Nanobody design against the bacterial large ribosomal subunit protein bL17

Target sequence: MRHRKAGKKLSRNASHRRALLRNLVTELLRHGRIKTTLAKAKAMQSVAEKMITLGKRGDLHARRQALSFIQSKDMVHELFDTIAARYADRHGGYTRVLKLGQRQGDAAHIAIIELVEEK

Starting nanobody, numbered sequentially along the chain: QVQLVESGGGLVQAGGSLRLSCAASRRLSIEYDMAWFRQAPGKEREFVAKITGTGSFTTYGDSVKGRFTISRDKGKNTVYLQMDSLKPEDTAVYYCAAIEAPTEENLQPGHAYWGQGTQVTVSS

This is the structural model for those sequences.
């Protein structure tokens, strides 16, 4: 009987994780960088780069796929029309994680994740 | 506390160029983005340009794209705004700002330091 509790909790954790990643990736694209924990910066990195790859594809299917995650029409527009164009000649590596050390008080490992400028 | 001091403003003819500098009183951490804003008389303060603390990402306001370039010196506490093809509409007080990167808790830019501003006047 306790096994059903674990399955239900994992479903709620997946929904929470998706919502957290959605917000972090959306704000990364909006501001170009965000300060968070090192663990969260690493977790969001592959998701953020996947969104940029969709923007580079540029077709309607890719745009709909990006919208299903980001859920902001304005940010998907910005991703596809402005941000992705900056990386036309780059094949991955659109983000970097900068370690800032441990936060005083709770000792959390802090980092900045940022978009890399394409020349 | 950090003080930001703008310089390089002045009077210039339309089509001309100016280079603004912003010096910080001490080295700011890479957590701070450096930005330029401007305010013409009777108007709201307008975003001009931003550069991230590492210098890896720049953003420009629509009215200045292609004409203005933000940059920073490695190893120095100085940020520059190169302004080319100046128009009378660019006349304003230009402010330098250091703006803490957004955090996950509020997803908003954090504390900002502001300079006193430098006047740029573009004559027709």
């Amino acid at each position: 009987m306790r096994h059903r509790k674990a399955g239900k909790k994992l479903s709620r954790n997946a929904s929470h994780r998706r919502a957290l990643l959605r917000n972090l990736v959306t704000e990364l694209l909006r501001h170009g960088r965000i300060k968070t924990t090192l663990a969260k910066a690493k977790a969001m990195q592959s998701v953020a780069e996947k969104m940029i790859t969709l923007g580079k594809r540029g077709d309607l299917h890719a745009r709909r796929q990006a919208l299903s995650f980001i859920q902001s029409k304005d940010m998907v527009h910005e991703l596809f029309d402005t941000i992705a164009a900056r990386y036309a000649d780059r094949h991955g590596g659109y983000t970097r994680v900068l370690k800032l050390g441990q936060r005083q008080g709770d000792a959390a490992h802090i980092a900045i994740i940022e978009l890399v400028e394409e020349k | 506390q950090v003080q930001l001091v703008e310089s390089g403003g002045g009077l210039v003819q339309a089509g001309g160029s100016l280079r603004l500098s912003c010096a910080a009183s001490r080295r700011l951490s890479i957590e701070y983005d450096m930005a330029w804003f401007r305010q013409a008389p009777g108007k709201e303060r307008e975003f001009v340009a931003k550069i991230t603390g590492t210098g890896s990402f720049t953003t420009y306001g629509d009215s200045v794209k292609g004409r203005f370039t933000i940059s920073r010196d490695k190893g120095k506490n100085t940020v520059y705004l190169q302004m080319d093809s100046l128009k009378p509409e660019d006349t304003a007080v230009y402010y330098c700002a250091a703006i803490e990167a957004p955090t996950e808790e509020n997803l908003q830019p954090g504390h900002a330091y502001w300079g006193q501003g430098t006047q740029v006047t573009v004559s027709s």

All structures and binding outcomes here are computed predictions, untested by experiment.

1. The first mutant combines p.Ile30Leu and p.Pro102Ala on the starting design, our initial template. In CDR1, Ile30 contacts target Leu98 and Leu100 and hydrogen-bonds through its backbone to target Arg33. In CDR3, Pro102 rests against target His31 and pairs backbones with target Lys35. Following these mutations, predicted binding is reduced. No reliable complex emerges, and either change could be responsible.

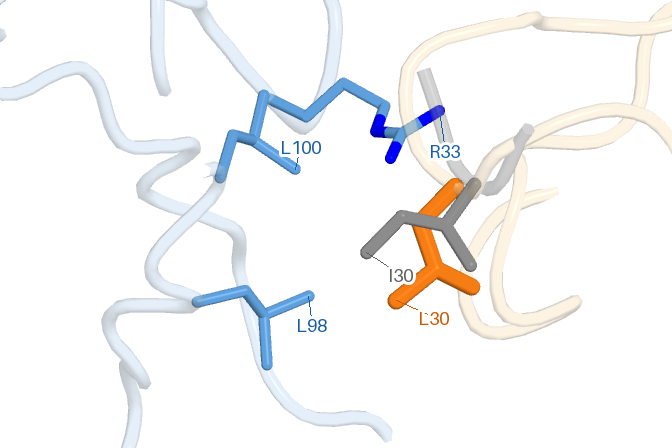
The p.Ile30Leu site with target Arg33, Leu98 and Leu100, showing the old side chain in gray, the new in orange and target residues in blue. In every panel, a dashed line is a polar contact in that particular model; the text counts only contacts that most of the models share.

2. Next, p.Ile30Leu is paired with p.Glu31Asp. Binder Glu31 forms a salt bridge with target Lys35 and lies against target Leu100 and Ile112. With this pair, binding is expected to decrease relative to the template. The pose is again uncertain. Aspartate keeps the charge but may reach too short a distance, although the leucine confounds that reading.

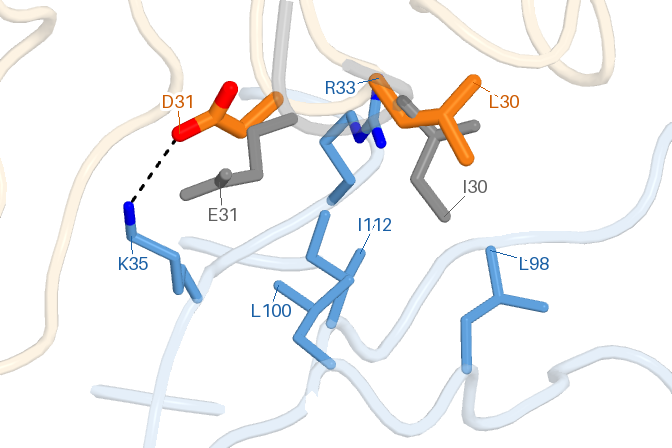
Mutations p.Ile30Leu and p.Glu31Asp with target Arg33, Lys35, Leu98, Leu100 and Ile112.

3. Here p.Pro102Ala is made alone, replacing the ring that meets target His31. Predicted affinity stands below that of the template, with no dependable placement of the binder. This mutation is therefore sufficient for a loss. Proline restricts backbone rotation, so it plausibly holds CDR3 in shape for pairing with target Lys35.

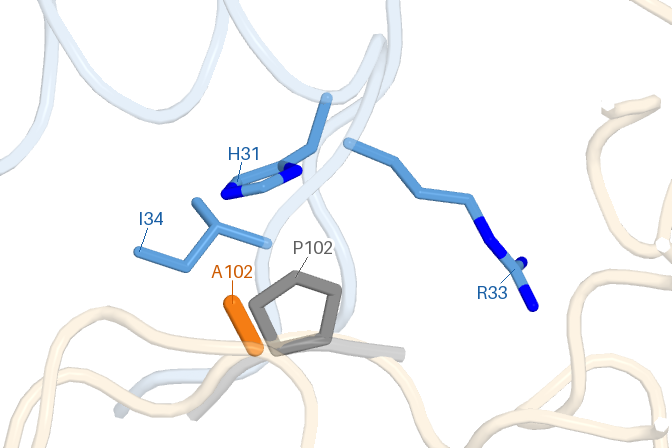
Mutation p.Pro102Ala with target His31, Arg33 and Ile34.

4. In CDR2, we examine p.Ser56Met with p.Thr58Met. Ser56 hydrogen-bonds to target Glu114, and both residues use their backbones to bond to target Glu117. Against the template, this mutant likely loses on binding. Its position on the target is unresolved. Two long, nonpolar side chains may suit this polar patch less well than small hydroxyl groups.

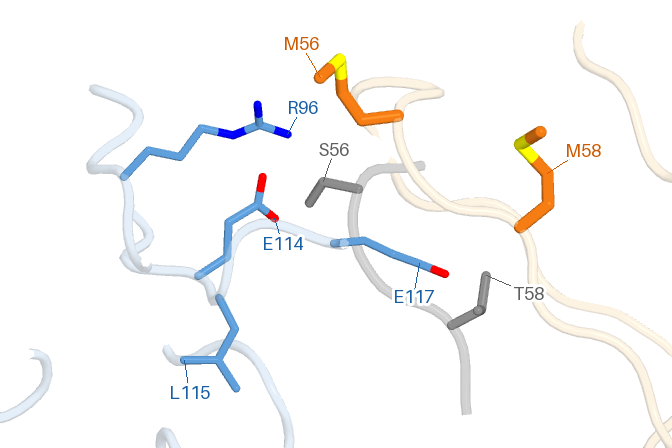
Mutations p.Ser56Met and p.Thr58Met with target Arg96, Glu114, Leu115 and Glu117.

5. This mutant joins p.Asp33Tyr in CDR1 to p.Ser56Arg. Binder Asp33 forms a salt bridge with target Arg33, while Ser56 bonds to target Glu114 and Glu117. Modeling suggests that the binder loses affinity, and it yields no trustworthy pose. Tyrosine cannot preserve the charge pair, and arginine may be too large for the serine's place.

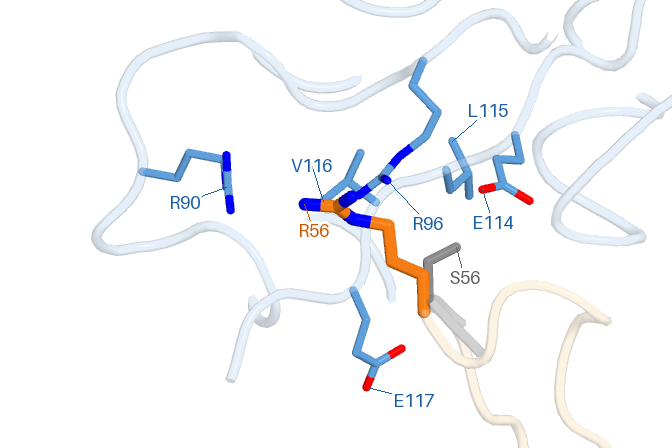
Mutation p.Ser56Arg laid onto the template's pose, with target Arg90, Arg96 and Glu114 through Glu117.

6. Now p.Glu31Asp accompanies p.Thr52Ser. Glu31 pairs with target Lys35, and Thr52 in CDR2 leans on target Arg33. These substitutions reduce predicted affinity and leave the docking uncertain. Each removes just one carbon, which suggests that close fit matters, but their effects cannot be separated.

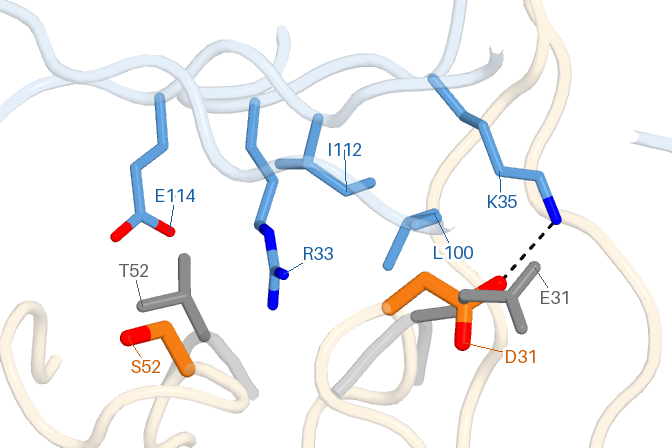
Mutations p.Glu31Asp and p.Thr52Ser with target Arg33, Lys35, Leu100, Ile112 and Glu114.

7. Two CDR3 mutations follow, p.Ala101Leu and p.Glu104Asp. Ala101 only grazes target Arg33. Glu104 pairs backbones with target Lys35, hydrogen-bonds to target Thr36 and forms a salt bridge with target Lys40. Following these changes, predicted binding is enhanced, and this mutant becomes the template. Leu101 contacts target Arg33 and Ile112, while Asp104 keeps the backbone bond and salt bridge. Binder Ile30 and Thr103 also gain packing, though Ser56 loses its bond to target Glu114. Better filling of space may explain the gain, but neither mutation is isolated.

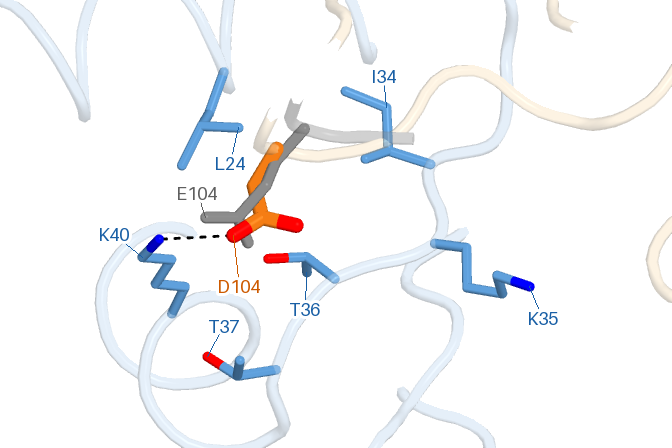
Mutation p.Glu104Asp with target Leu24, Lys35, Thr36 and Lys40.

8. Consider p.Gly53Ser with p.Asp104Ser. Gly53 in CDR2 sits at the margin of target Arg33, and Asp104 pairs with target Lys40. Binding is expected to stay about level with the template, which is kept. Ser53 hydrogen-bonds to target Arg33. Ser104 gives up the salt bridge but bonds to target Thr36 and the Lys35 backbone. Either the new bonds compensate, or that bridge contributes little.

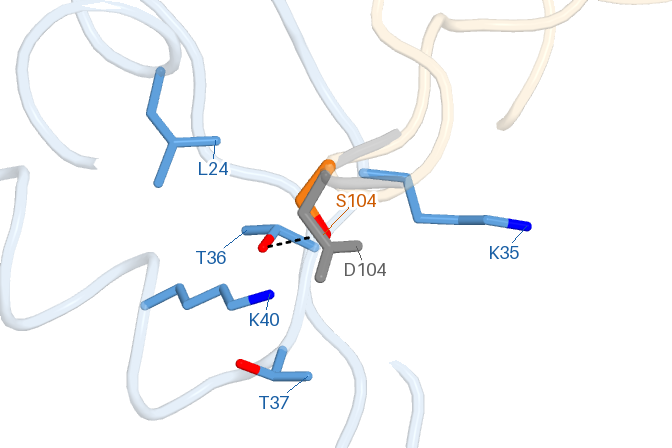
Mutation p.Asp104Ser with target Lys35, Thr36 and Lys40.

9. The single mutation p.Phe57Trp alters a CDR2 ring that touches target Gly32, Arg86 and Leu115. Predicted affinity stands above that of the template, so Trp57 is carried forward. It leaves target Gly32 but covers Ile83, Arg86, Tyr87, Leu115, Val116 and Glu117. Binder Ser56 regains its bond to target Glu114, and binder Lys65 bonds to target Thr82. The larger indole probably buries more of this partly hydrophobic surface between helix and strand.

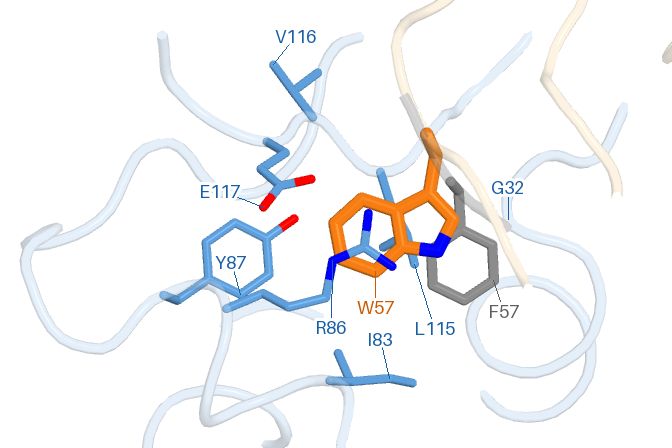
Mutation p.Phe57Trp with target Ile83, Arg86, Tyr87 and Leu115 through Glu117.

10. We now combine p.Ser56Arg and p.Glu105Asp. Ser56 hydrogen-bonds to target Glu114 and the backbones of Leu115 and Glu117, and also touches Val116. Glu105 in CDR3 forms a salt bridge with target Arg103. Against the template, this mutant likely loses heavily on binding. No credible pose is found. Arginine might seem a natural partner for glutamates, but its bulk may disrupt the snug backbone pairing. The shorter acid could also contribute.

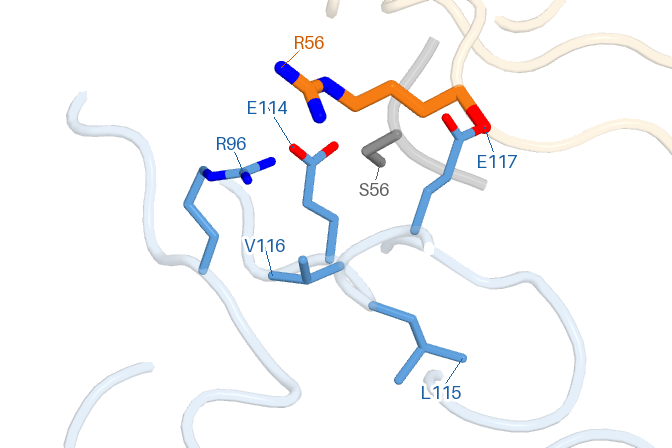
Mutation p.Ser56Arg with target Arg96 and Glu114 through Glu117.

11. Mutation p.Gln108Arg changes a CDR3 residue with no lasting target contact. Modeling suggests that the binder retains about the same affinity, and the template stays. Arg108 also finds no partner, which probably explains the tolerance. The bond from binder Lys65 to target Thr82 disappears at no evident cost.

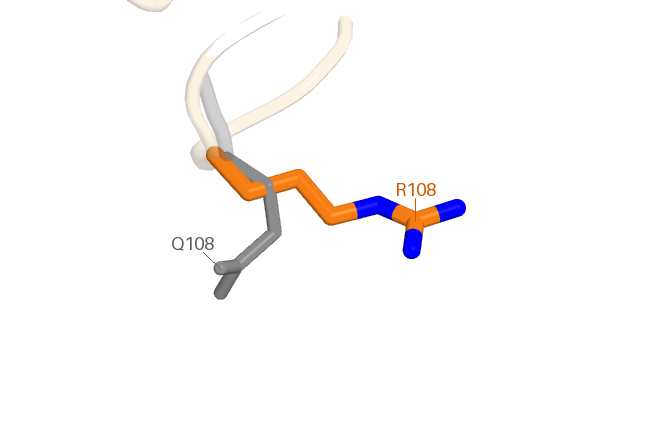
Mutation p.Gln108Arg, with no target residue near enough to draw.

12. This mutant carries p.Ser56Tyr and p.Pro102Tyr. Ser56 bonds along target Glu114 to Glu117, and Pro102 now touches target His31 and Ile34. The substitutions sharply reduce predicted affinity. Tyr102 keeps the proline's contacts and adds target Asn23 and Glu27, but Tyr56 merely rests on target Glu117. Binder Thr58 also loses a hydrogen bond to target Arg86. The added contacts apparently cannot offset a disrupted CDR2 network, a less rigid CDR3, or both.

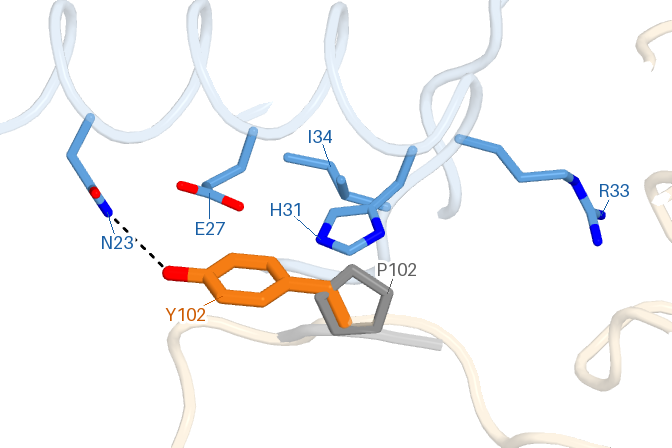
Mutation p.Pro102Tyr with target Asn23, Glu27, His31 and Ile34.

13. Next come p.Ser56Asp and p.Leu107Thr. Ser56 bonds to target Glu114, while Leu107 in CDR3 lies against Asn23 and Glu27 on a target helix. Following these mutations, predicted binding is greatly reduced. Asp56 gains a salt bridge with target Arg96 but loses the serine's hydrogen bonds and sits near the like-charged Glu114. Thr107 retains only target Glu27, and binder Pro109 leaves target His31. Lost bonds, repulsion and thinner packing may all contribute.

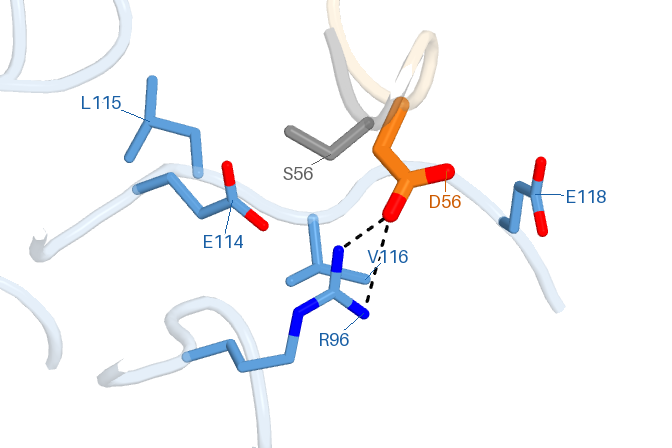
Mutation p.Ser56Asp with target Arg96, Glu114, Leu115 and Val116.

14. Here p.Pro102Tyr joins p.Thr103Trp. Pro102 contacts target His31 and Ile34, and Thr103 contacts target Lys35. Binding is expected to fall far below that of the template. Trp103 spreads over target Lys35, Thr36, Arg103 and Ile110, but Tyr102 loses target Ile34. Binder Asp104 and Pro109 also lose packing. Adjacent bulky rings, without the proline, may distort the loop.

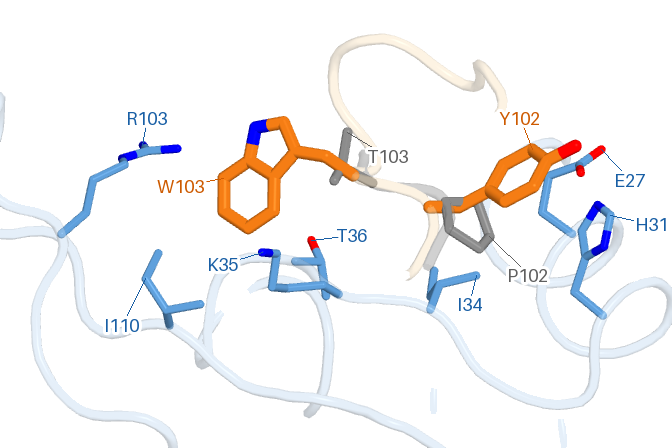
Mutations p.Pro102Tyr and p.Thr103Trp with target His31, Ile34, Lys35, Thr36, Arg103 and Ile110.

15. We turn to p.Asp104Tyr with p.Leu107Phe. Asp104 engages target Lys35, Thr36 and Lys40, and Leu107 touches target Asn23 and Glu27. Predicted affinity stands roughly level with that of the template, which is retained. Tyr104 keeps the backbone bond and trades the salt bridge for target Leu20 and Leu24, while Phe107 makes no persistent contact. New hydrophobic burial may balance the losses.

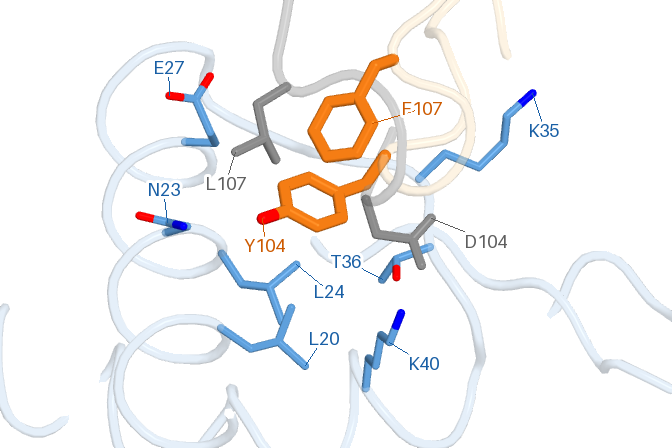
Mutations p.Asp104Tyr and p.Leu107Phe with target Leu20, Asn23, Leu24, Glu27 and Lys40.

16. This mutant pairs p.Leu101Val with p.Asn106Ser in CDR3. Leu101 contacts target Arg33 and Ile112, whereas Asn106 has no stable partner. Against the template, it likely wins on binding, and both mutations are adopted. Val101 touches only target Arg33, Ser106 stays free, and binder Ile30 shifts from target Ile112 to Leu100. These contacts do not explain the gain.

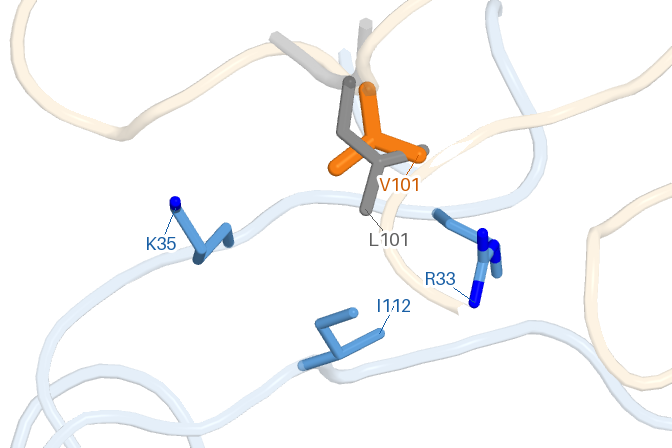
Mutation p.Leu101Val with target Arg33, Lys35 and Ile112.

17. Now p.Asp33Ser is combined with p.Ser56Asn. Asp33 pairs with target Arg33, and Ser56 bonds along target Glu114 to Glu117. Modeling suggests that the binder loses much of its affinity. Ser33 only skims target Arg33, Asn56 scarcely reaches target Glu117, and binder Thr58 loses a bond to target Arg86. Two polar attachments are gone, which probably outweighs extra packing by binder Ile30.

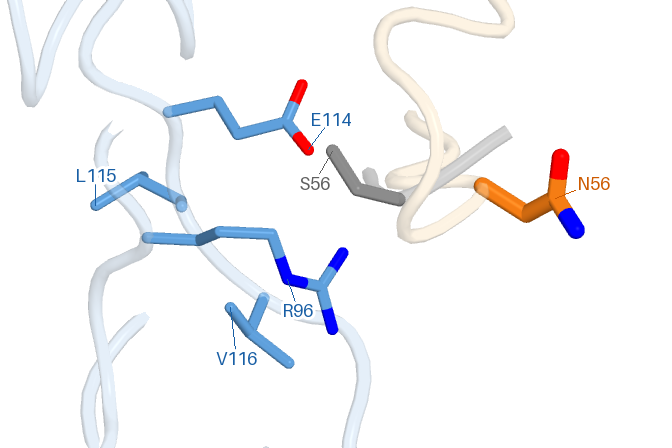
Mutation p.Ser56Asn with target Arg96, Glu114, Leu115 and Val116.

18. Mutation p.Asp33Gly is paired with p.Asp104Glu, which restores the starting residue. The two aspartates form salt bridges with target Arg33 and Lys40, respectively. The substitutions strongly reduce predicted affinity. Glu104 reproduces the aspartate's contacts, whereas Gly33 hardly meets the target. The missing bridge to target Arg33 is the likelier cause, though it is not tested alone.

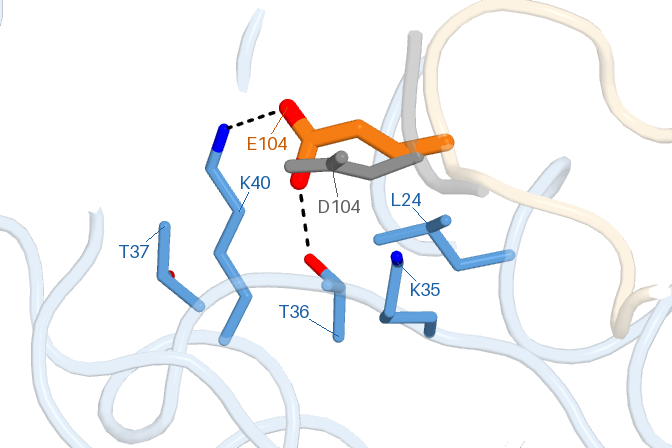
Mutation p.Asp104Glu with target Lys35, Thr36 and Lys40.

The best design overall is mutant 16, which differs from the start by p.Phe57Trp, p.Ala101Val, p.Glu104Asp and p.Asn106Ser. It has a confidently modeled interface and is predicted to bind far better than the starting nanobody.

Final sequence: QVQLVESGGGLVQAGGSLRLSCAASRRLSIEYDMAWFRQAPGKEREFVAKITGTGSWTTYGDSVKGRFTISRDKGKNTVYLQMDSLKPEDTAVYYCAAIEVPTDESLQPGHAYWGQGTQVTVSS

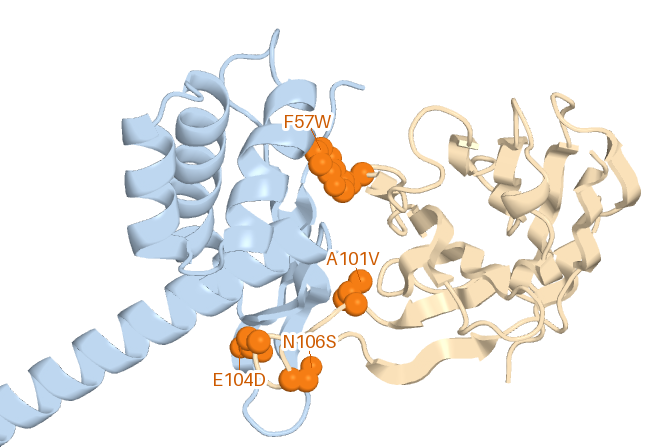
The final complex, with the target in pale blue, the binder in pale orange and side chains that differ from the start as orange spheres.

For bL17, the predictions favor a binder that pairs backbones with the target at Lys35 and Glu117. In CDR2, they favor tryptophan at position 57, covering the surface around target Ile83, Tyr87 and Leu115, beside a small hydroxyl-bearing serine at 56. In CDR1, they favor keeping Ile30 against target Leu100, with acidic Glu31 and Asp33 facing target Lys35 and Arg33. In CDR3, they favor a modest aliphatic residue at 101, proline at 102 and the retained Glu105 opposite target Arg103. Binder position 104 appears to accept varied side chains while its backbone bond persists, and position 108 tolerates arginine.

The changes to avoid are replacing binder Pro102, enlarging or charging Ser56, and removing the acid at Asp33. Every mutant carrying one of these has weaker predicted binding, although only p.Pro102Ala is shown to do so on its own.